User: The site's only histidine sits in a loop, just after two lysines. The target is a PIN domain-containing protein from Candidatus Curtissbacteria, and the binder is a 75-residue minibinder.

Target: MLAFIDASVILAALGSKSGGSSQVLKLIKKRKFDGVTSQAVIEEVSRNAHKIKIAESEVSRLISISSLKVISAPASEEVEEYLDITAAKDAHVVASAIQSKAKVVITLDKKHLLSGKIKGLGILTPGEFLKNL

Starting binder: SKEEIERKKKELEENLKDLDDDDWDLIEFYMIRFLVSFGIDGMEAEDLISDFQEKNPNVNKESLLEFVKEVVKKM

The two are predicted to dock like this:
């Protein structure tokens, strides 16, 4: 099973080793399931990490040790396809999740990601995902 | 202690003051750290914040701040 990891989860994992976000990344490292994120998500995390005085090297290290697959940012045309059903700032997440064929997006902000349903793509918090694993 | 609680509330408010809803992931980051600093488990802290957002569609920085303060008050 392939899960797409949103920026909120990566940022929360940088701030706490004991949360559900950190546990999700640990399970990907252990190969309990496969995780993917995009370069657009990583850039978003890096911008936010700078504001809380977390070095970009710490972001890179977390991505590397988690064994997350990293794909290219989606083209703007692919992002535009989802502007009807998600906030403009989050459409890249939905586009990348579909492009990667992920079955679920793991996020702390599932309300903001879904104004409509996309068939075959689940949106779960880390806690919800871990409950069903 | 009450003094420690008020100090942490002021620290949280200072960290949040220049953030707006475009910085939602940072707002959540600080709220999670605030709850954890009082001994709440990290997974529980994430779940509390996520559950509040699901139950409150119009959540913003101010309503989430009031919620986490209330959680600590009841401890």
């Amino acid at each position: 099973m392939l899960a797409f990891i949103d920026a909120s989860v990566i940022l929360a994992a940088l701030g706490s080793k004991s949360g559900g976000s950190s546990q999700v990344l640990k399970l990907i490292k252990k190969r309990k399931f496969d995780g993917v994120t995009s370069q657009a998500v990583i850039e978003e995390v890096s911008r936010n990490a700078h504001k809380i005085k977390i070095a970009e090297s710490e972001v890179s290290r977390l991505i590397s040790i988690s064994s997350l697959k990293v794909i290219s940012a989606p083209a703007s045309e692919e992002v535009e396809e989802y502007l009807d059903i998600t906030a403009a700032k989050d459409a890249h997440v939905v586009a990348s999740a579909i492009q990667s064929k992920a079955k679920v997006v793991i996020t702390l902000d599932k309300k903001h990601l879904l104004s409509g349903k996309i068939k075959g793509l689940g949106i779960l918090t880390p806690g919800e995902f871990l409950k069903n694993l | 202690s009450k003094e420690e609680i008020e100090r942490k509330k002021k620290e949280l408010e200072e960290n949040l003051k220049d953030l707006d809803d475009d910085d939602w992931d940072l707002i959540e980051f600080y709220m999670i750290r605030f709850l954890v600093s009082f001994g709440i488990d990290g997974m529980e802290a994430e779940d509390l914040i996520s559950d509040f957002q699901e139950k409150n569609p119009n959540v913003n920085k101010e309503s989430l701040l009031e919620f986490v303060k209330e959680v600590v008050k009841k401890m």

After the binder edit Leu26Val, does binding go down?

Reply: No, it is predicted to go up. Every structure and outcome here comes from computation, not measurement. Shortened to valine, this helix 2 residue still touches the target's Asn48 and Lys51 but loses Ile52. Meanwhile, binder Tyr30 gains a hydrogen bond to Lys51's backbone, which may explain the improvement. This becomes the working design, the baseline for comparison.

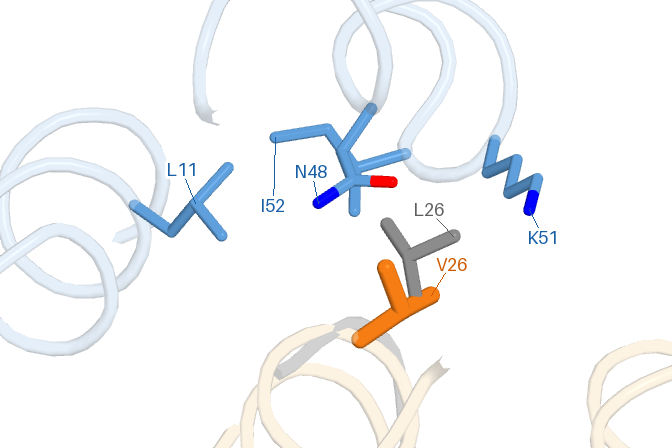
Leu26Val near Asn48, Lys51 and Ile52, with the old side chain gray, the new one orange and target residues blue. Throughout, dashed lines are the polar contacts of just the one model drawn; the text counts only contacts that most of the models share.

User: What's the verdict on Asp25Asn with Gly42Ala?

Reply: Favourable: predicted binding improves, and both are kept. Asp25, in helix 2, sits near the target's acidic Glu44 and Asp109. Neutral asparagine removes that likely repulsion and hydrogen-bonds to Glu44. In helix 3, Ala42 rests against target Ser18, which glycine only grazes. Either edit could contribute.

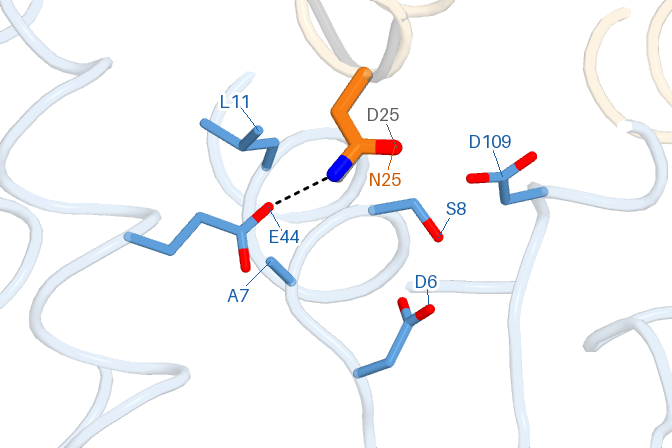
Asp25Asn near target Ser8, Glu44 and Asp109.

User: Does the Glu46Lys and Gln53Met variant enhance binding?

Reply: No, it greatly reduces predicted binding, leaving no reliable placement on the target. Both positions lie in helix 3. Glu46 hydrogen-bonds to the target's Ser21 and the backbone of Gly20 and Ser21, while Gln53 bonds to Leu108's backbone. The replacements probably cannot reproduce those bonds.

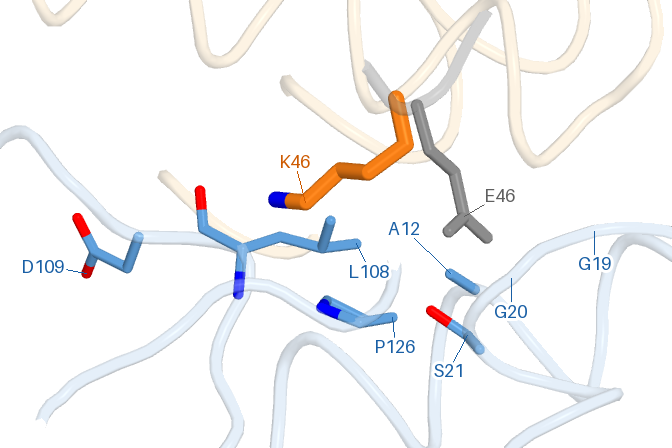
Glu46Lys laid onto the earlier design's pose, near target Gly20, Ser21 and Leu108.

User: Does Val26Phe with Glu28Thr sacrifice binding strength?

Reply: No, modelled strength improves, and both join the working design. Phenylalanine trades the target's Lys51 for hydrophobic Leu11 and Ile52, keeping Asn48. Thr28, also in helix 2, makes no lasting contact but removes a negative charge near target Asp109. Better packing, less repulsion or both may be responsible.

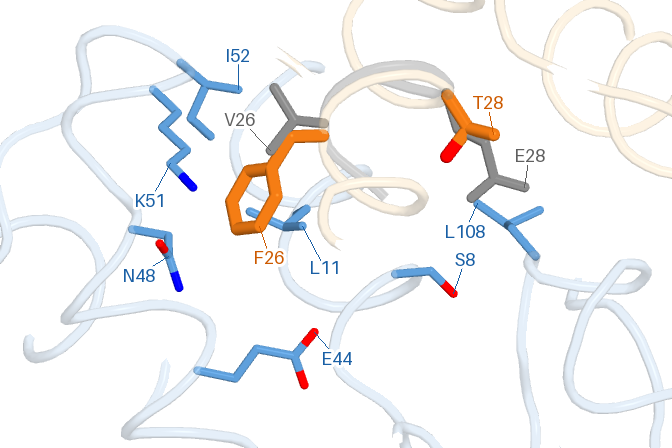
Val26Phe and Glu28Thr, with target Leu11, Asn48, Ile52 and Leu108.

User: Is the Asn25Ile variant a stronger binder?

Reply: No, it's predicted to be weaker. Isoleucine touches the target's Ala7, Ser8, Leu11 and Asp109 but cannot hydrogen-bond to Glu44. Beside two acids, a polar partner seems worth more than extra packing.

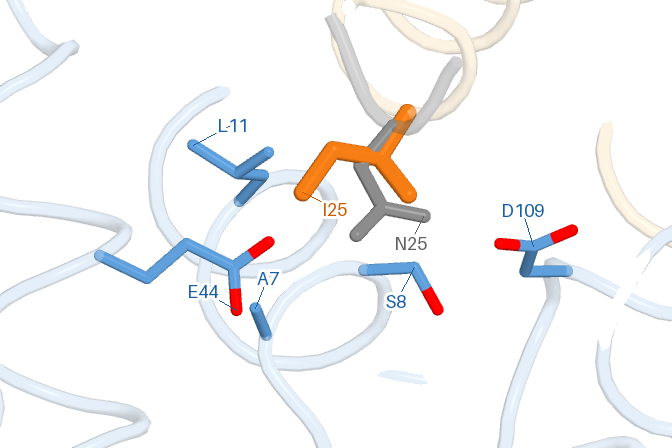
Asn25Ile near target Ala7, Ser8, Leu11 and Glu44.

User: After Phe29Met and Tyr30Phe, does binding go down?

Reply: Yes, it drops sharply in the prediction. On helix 2, Met29 keeps the target's Leu11 and Ile52 but loses Gly15. Phe30 preserves tyrosine's packing but lacks the hydroxyl that bonds to target Lys51's backbone. Either loss could matter.

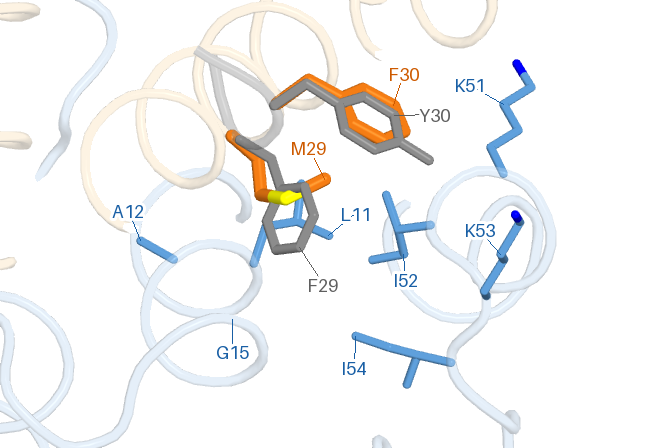
Phe29Met and Tyr30Phe near target Leu11, Gly15, Lys51 and Ile52.

User: What's the verdict on Asn25Leu with Phe29Asn?

Reply: Unfavourable, with weaker predicted binding. Leu25 adds packing but gives up the hydrogen bond to target Glu44. Asn29 bonds to target Leu11's backbone and still touches Ile52, but loses the ring's packing against Leu11 and Gly15. Each side chain seems mismatched to its surroundings.

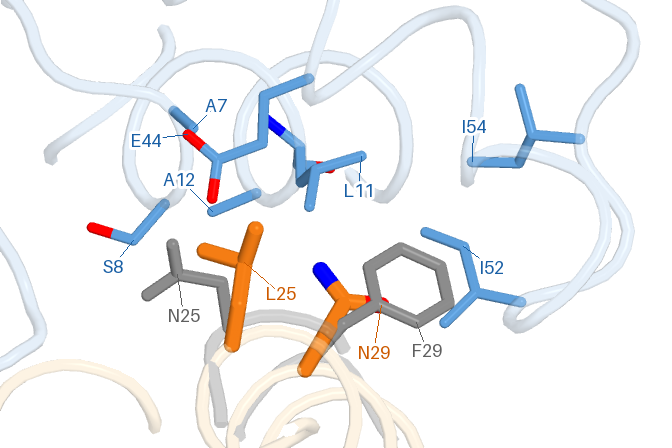
Asn25Leu and Phe29Asn near target Leu11, Glu44 and Ile52.

User: Does the Asp21Leu variant enhance binding?

Reply: No, it reduces computed binding. From the loop before helix 2, Asp21 forms a salt bridge with the target's Lys111 and a hydrogen bond with His112. Leucine can make neither and only brushes Lys89, so this spot appears to favour an acid.

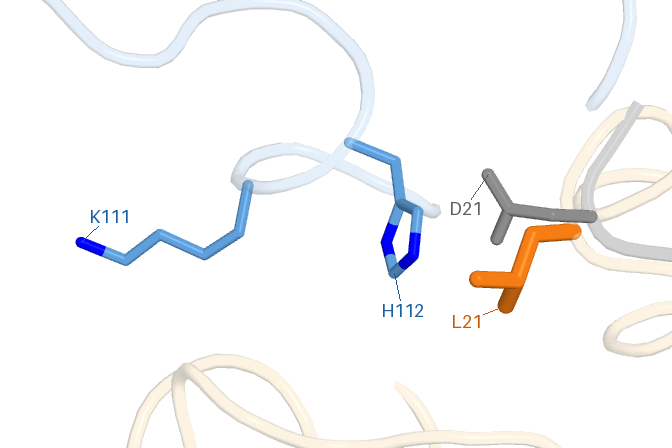
Asp21Leu near target Lys111 and His112.

User: Does Thr28Leu sacrifice binding strength?

Reply: No, predicted strength improves, and the working design takes Leu28. Where threonine has no consistent partner, leucine reaches the target's Leu108 and Asp109. It probably adds hydrophobic packing without restoring the original charge conflict.

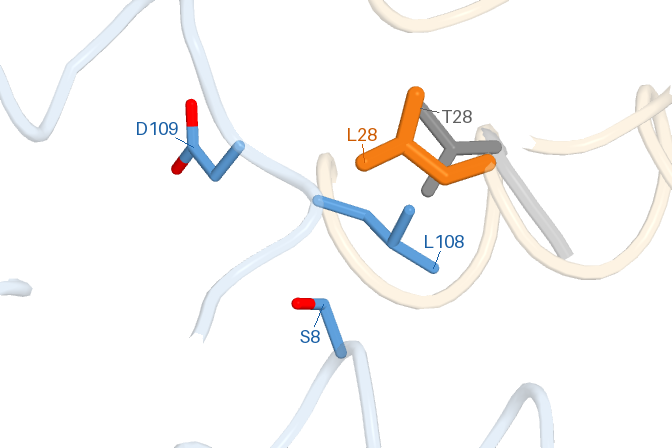
Thr28Leu near target Leu108 and Asp109.

User: Is the Trp24Pro variant a stronger binder?

Reply: No, it's modelled as much weaker. Early in helix 2, tryptophan lies across the target's Asp109, Lys111 and His112. Proline touches only His112 and Lys89, and binder Asp21 loses both its polar links. The broad ring may support this whole patch.

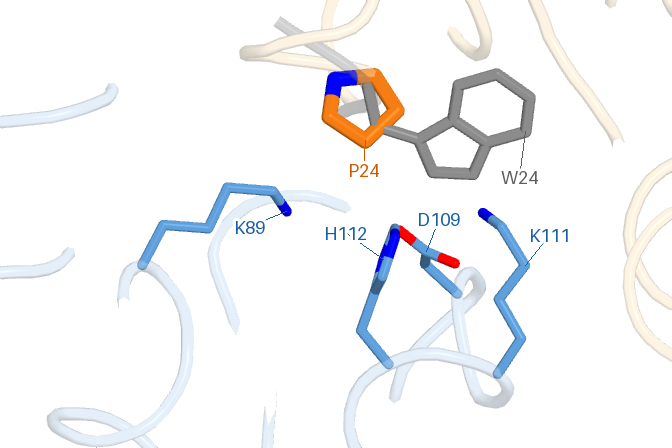
Trp24Pro near target Lys89, Asp109, Lys111 and His112.

User: After Asp23Ser, does binding go down?

Reply: No, it stays about level in the prediction. This loop residue swaps its salt bridge and packing with target Lys51 for a hydrogen bond, apparently an adequate substitute. The working design keeps Asp23.

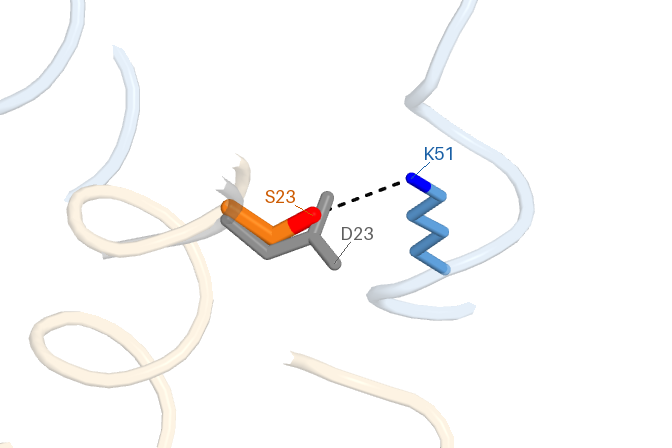
Asp23Ser beside target Lys51.

User: What's the verdict on Leu19Val with Asp22Ile?

Reply: Unfavourable, with far weaker predicted binding. Both are loop positions. Valine loses leucine's contact with the target's Lys51, while residue 22 only skims Lys89 either way. Binder Asp21 also loses its bond to target His112. These changes hardly explain so large a drop, though the loop's shape may be involved.

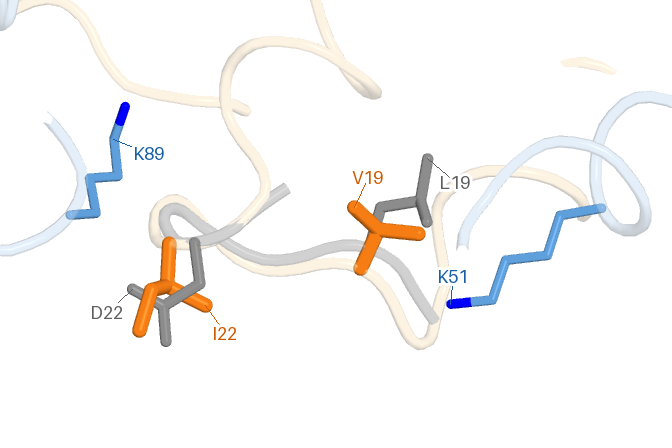
Leu19Val and Asp22Ile, with target Lys51 and Lys89.

User: Does the Gln53Ser variant enhance binding?

Reply: No, it reduces modelled binding. In the working design, glutamine hydrogen-bonds to the target's backbone at Leu108, Lys110 and Lys111. Serine seems too short to do so and scarcely reaches Lys111.

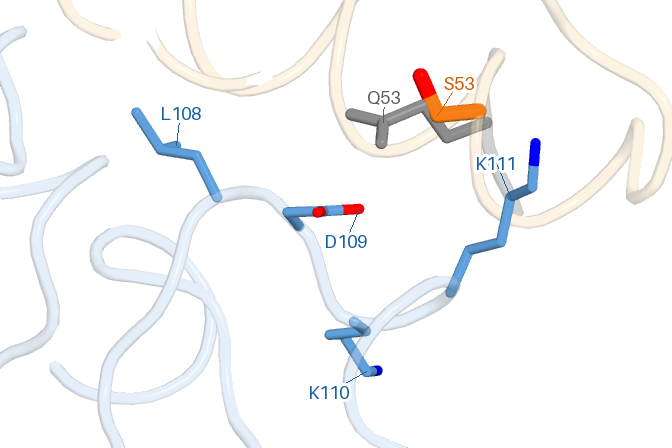
Gln53Ser near target Leu108, Lys110 and Lys111.

User: Does Phe26Met sacrifice binding strength?

Reply: No, predicted strength is roughly preserved. Methionine loses the target's Ile52 but keeps Leu11 and Asn48, suggesting that a long hydrophobic chain can replace the ring. Phe26 stays.

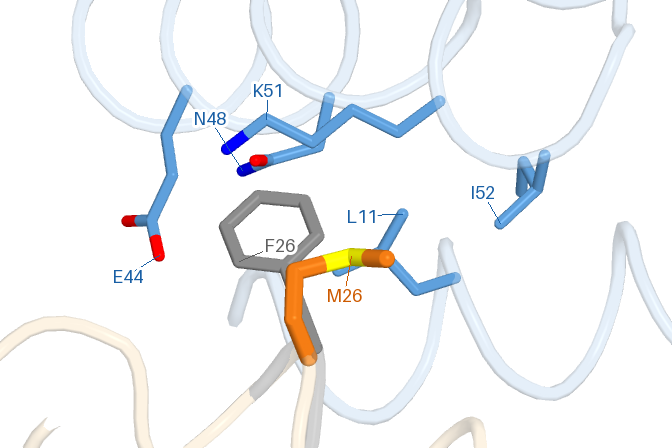
Phe26Met near target Leu11, Asn48 and Ile52.

User: Is the variant with Leu28Asn and Val59Tyr a stronger binder?

Reply: No, it's expected to be much weaker. Asn28 exchanges leucine's packing for a hydrogen bond to target Leu108's backbone. Tyr59, in the loop after helix 3, keeps valine's contacts with target Lys111, but binder Asp21 and Trp24 lose theirs. Lost packing or crowding by tyrosine could be the cause.

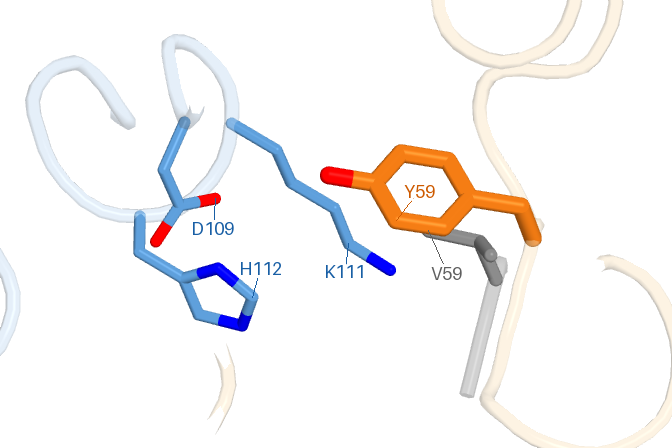
Val59Tyr near target Lys111 and His112.

User: After Arg33Gln, does binding go down?

Reply: No, computed binding stays about level. Both side chains lean from helix 2 onto the target's Gly15, so the charge seems dispensable. Arg33 remains.

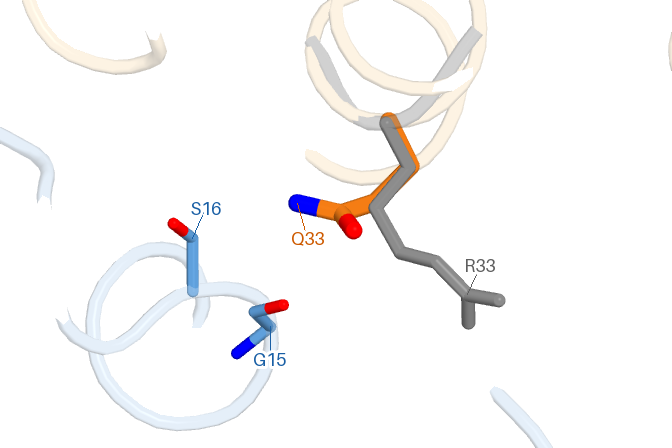
Arg33Gln near target Gly15 and Ser16.

User: What's the verdict on Asp22Thr with Leu28Arg?

Reply: Unfavourable, with much weaker predicted binding. Thr22 loses a faint contact with the target's Lys89. Arg28 keeps Leu108 and gains a salt bridge to Asp109, but binder Trp24 loses Asp109, and Asp21 loses Lys111 and His112. The new bridge apparently fails to compensate, and either edit could be the disturbance.

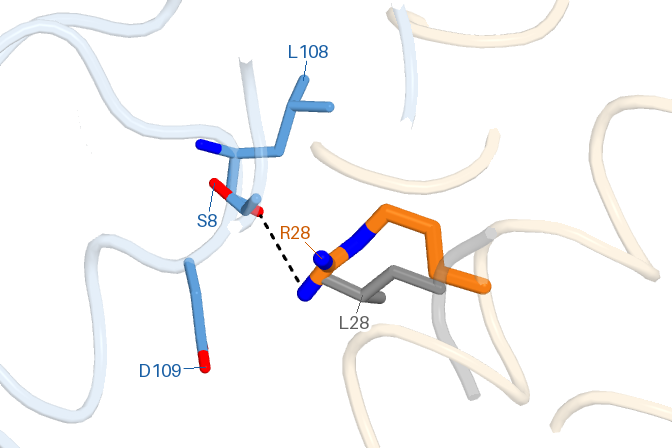
Leu28Arg near target Leu108 and Asp109.

User: Does the Ala42Pro and Glu46Lys variant enhance binding?

Reply: No, predicted binding falls steeply, with no trustworthy bound arrangement. Ala42 now only grazes the target loop around Ser18, but proline could distort helix 3. Lysine again displaces the glutamate that bonds to target Gly20 and Ser21. Both variants with Glu46Lys lose their placement, which implicates that edit without isolating it.

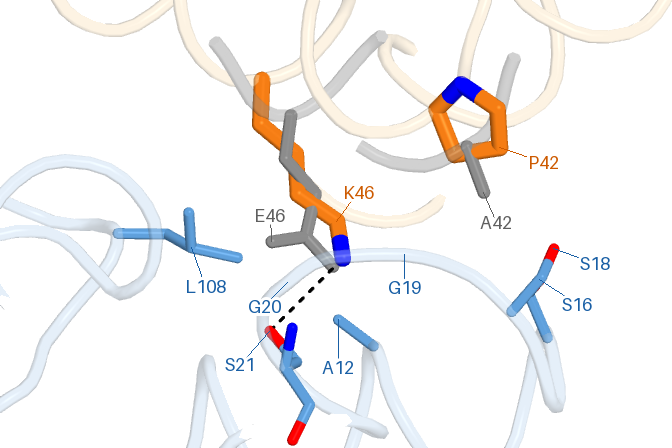
Glu46Lys and Ala42Pro near target Ser18, Gly20 and Ser21.

User: Which design comes out best, and what does this target want?

Reply: The working design, carrying Asp25Asn, Leu26Phe, Glu28Leu and Gly42Ala, is predicted to bind far better than the start, with a confidently modelled interface.

Final binder: SKEEIERKKKELEENLKDLDDDDWNFILFYMIRFLVSFGIDAMEAEDLISDFQEKNPNVNKESLLEFVKEVVKKM

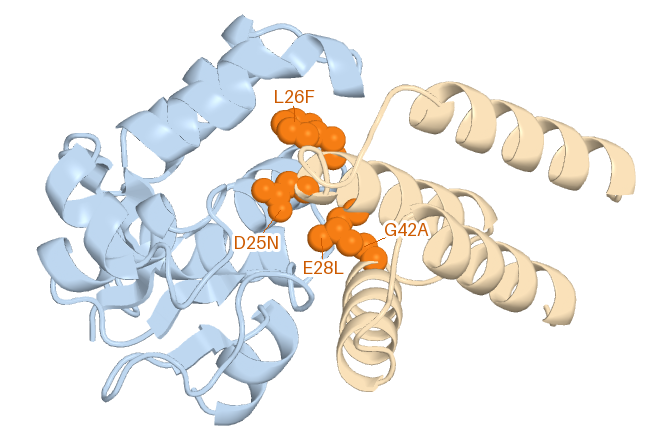
The final complex, target pale blue and binder pale orange, with side chains that differ from the start as orange spheres.

On helix 2, the predictions favour tryptophan at 24 against the target's Lys111 and His112, neutral asparagine at 25 facing Glu44, phenylalanine or methionine at 26 against Leu11, and leucine at 28 against Leu108. Binder Phe29 and Tyr30 look worth keeping, though neither is varied alone.

Around that helix, they favour binder Asp21 for the target's Lys111 and His112, Gln53 for the backbone of that same loop, and probably Glu46 for Gly20 and Ser21. Binder positions 23 and 33 tolerate the neutral polar replacements tried.

The predictions argue against hydrophobic residues at binder positions 21 and 25, proline at 24 and serine at 53. Less certainly, since the evidence comes from paired edits, they discourage acids at 25 and 28, replacing Asp22, and lysine at 46.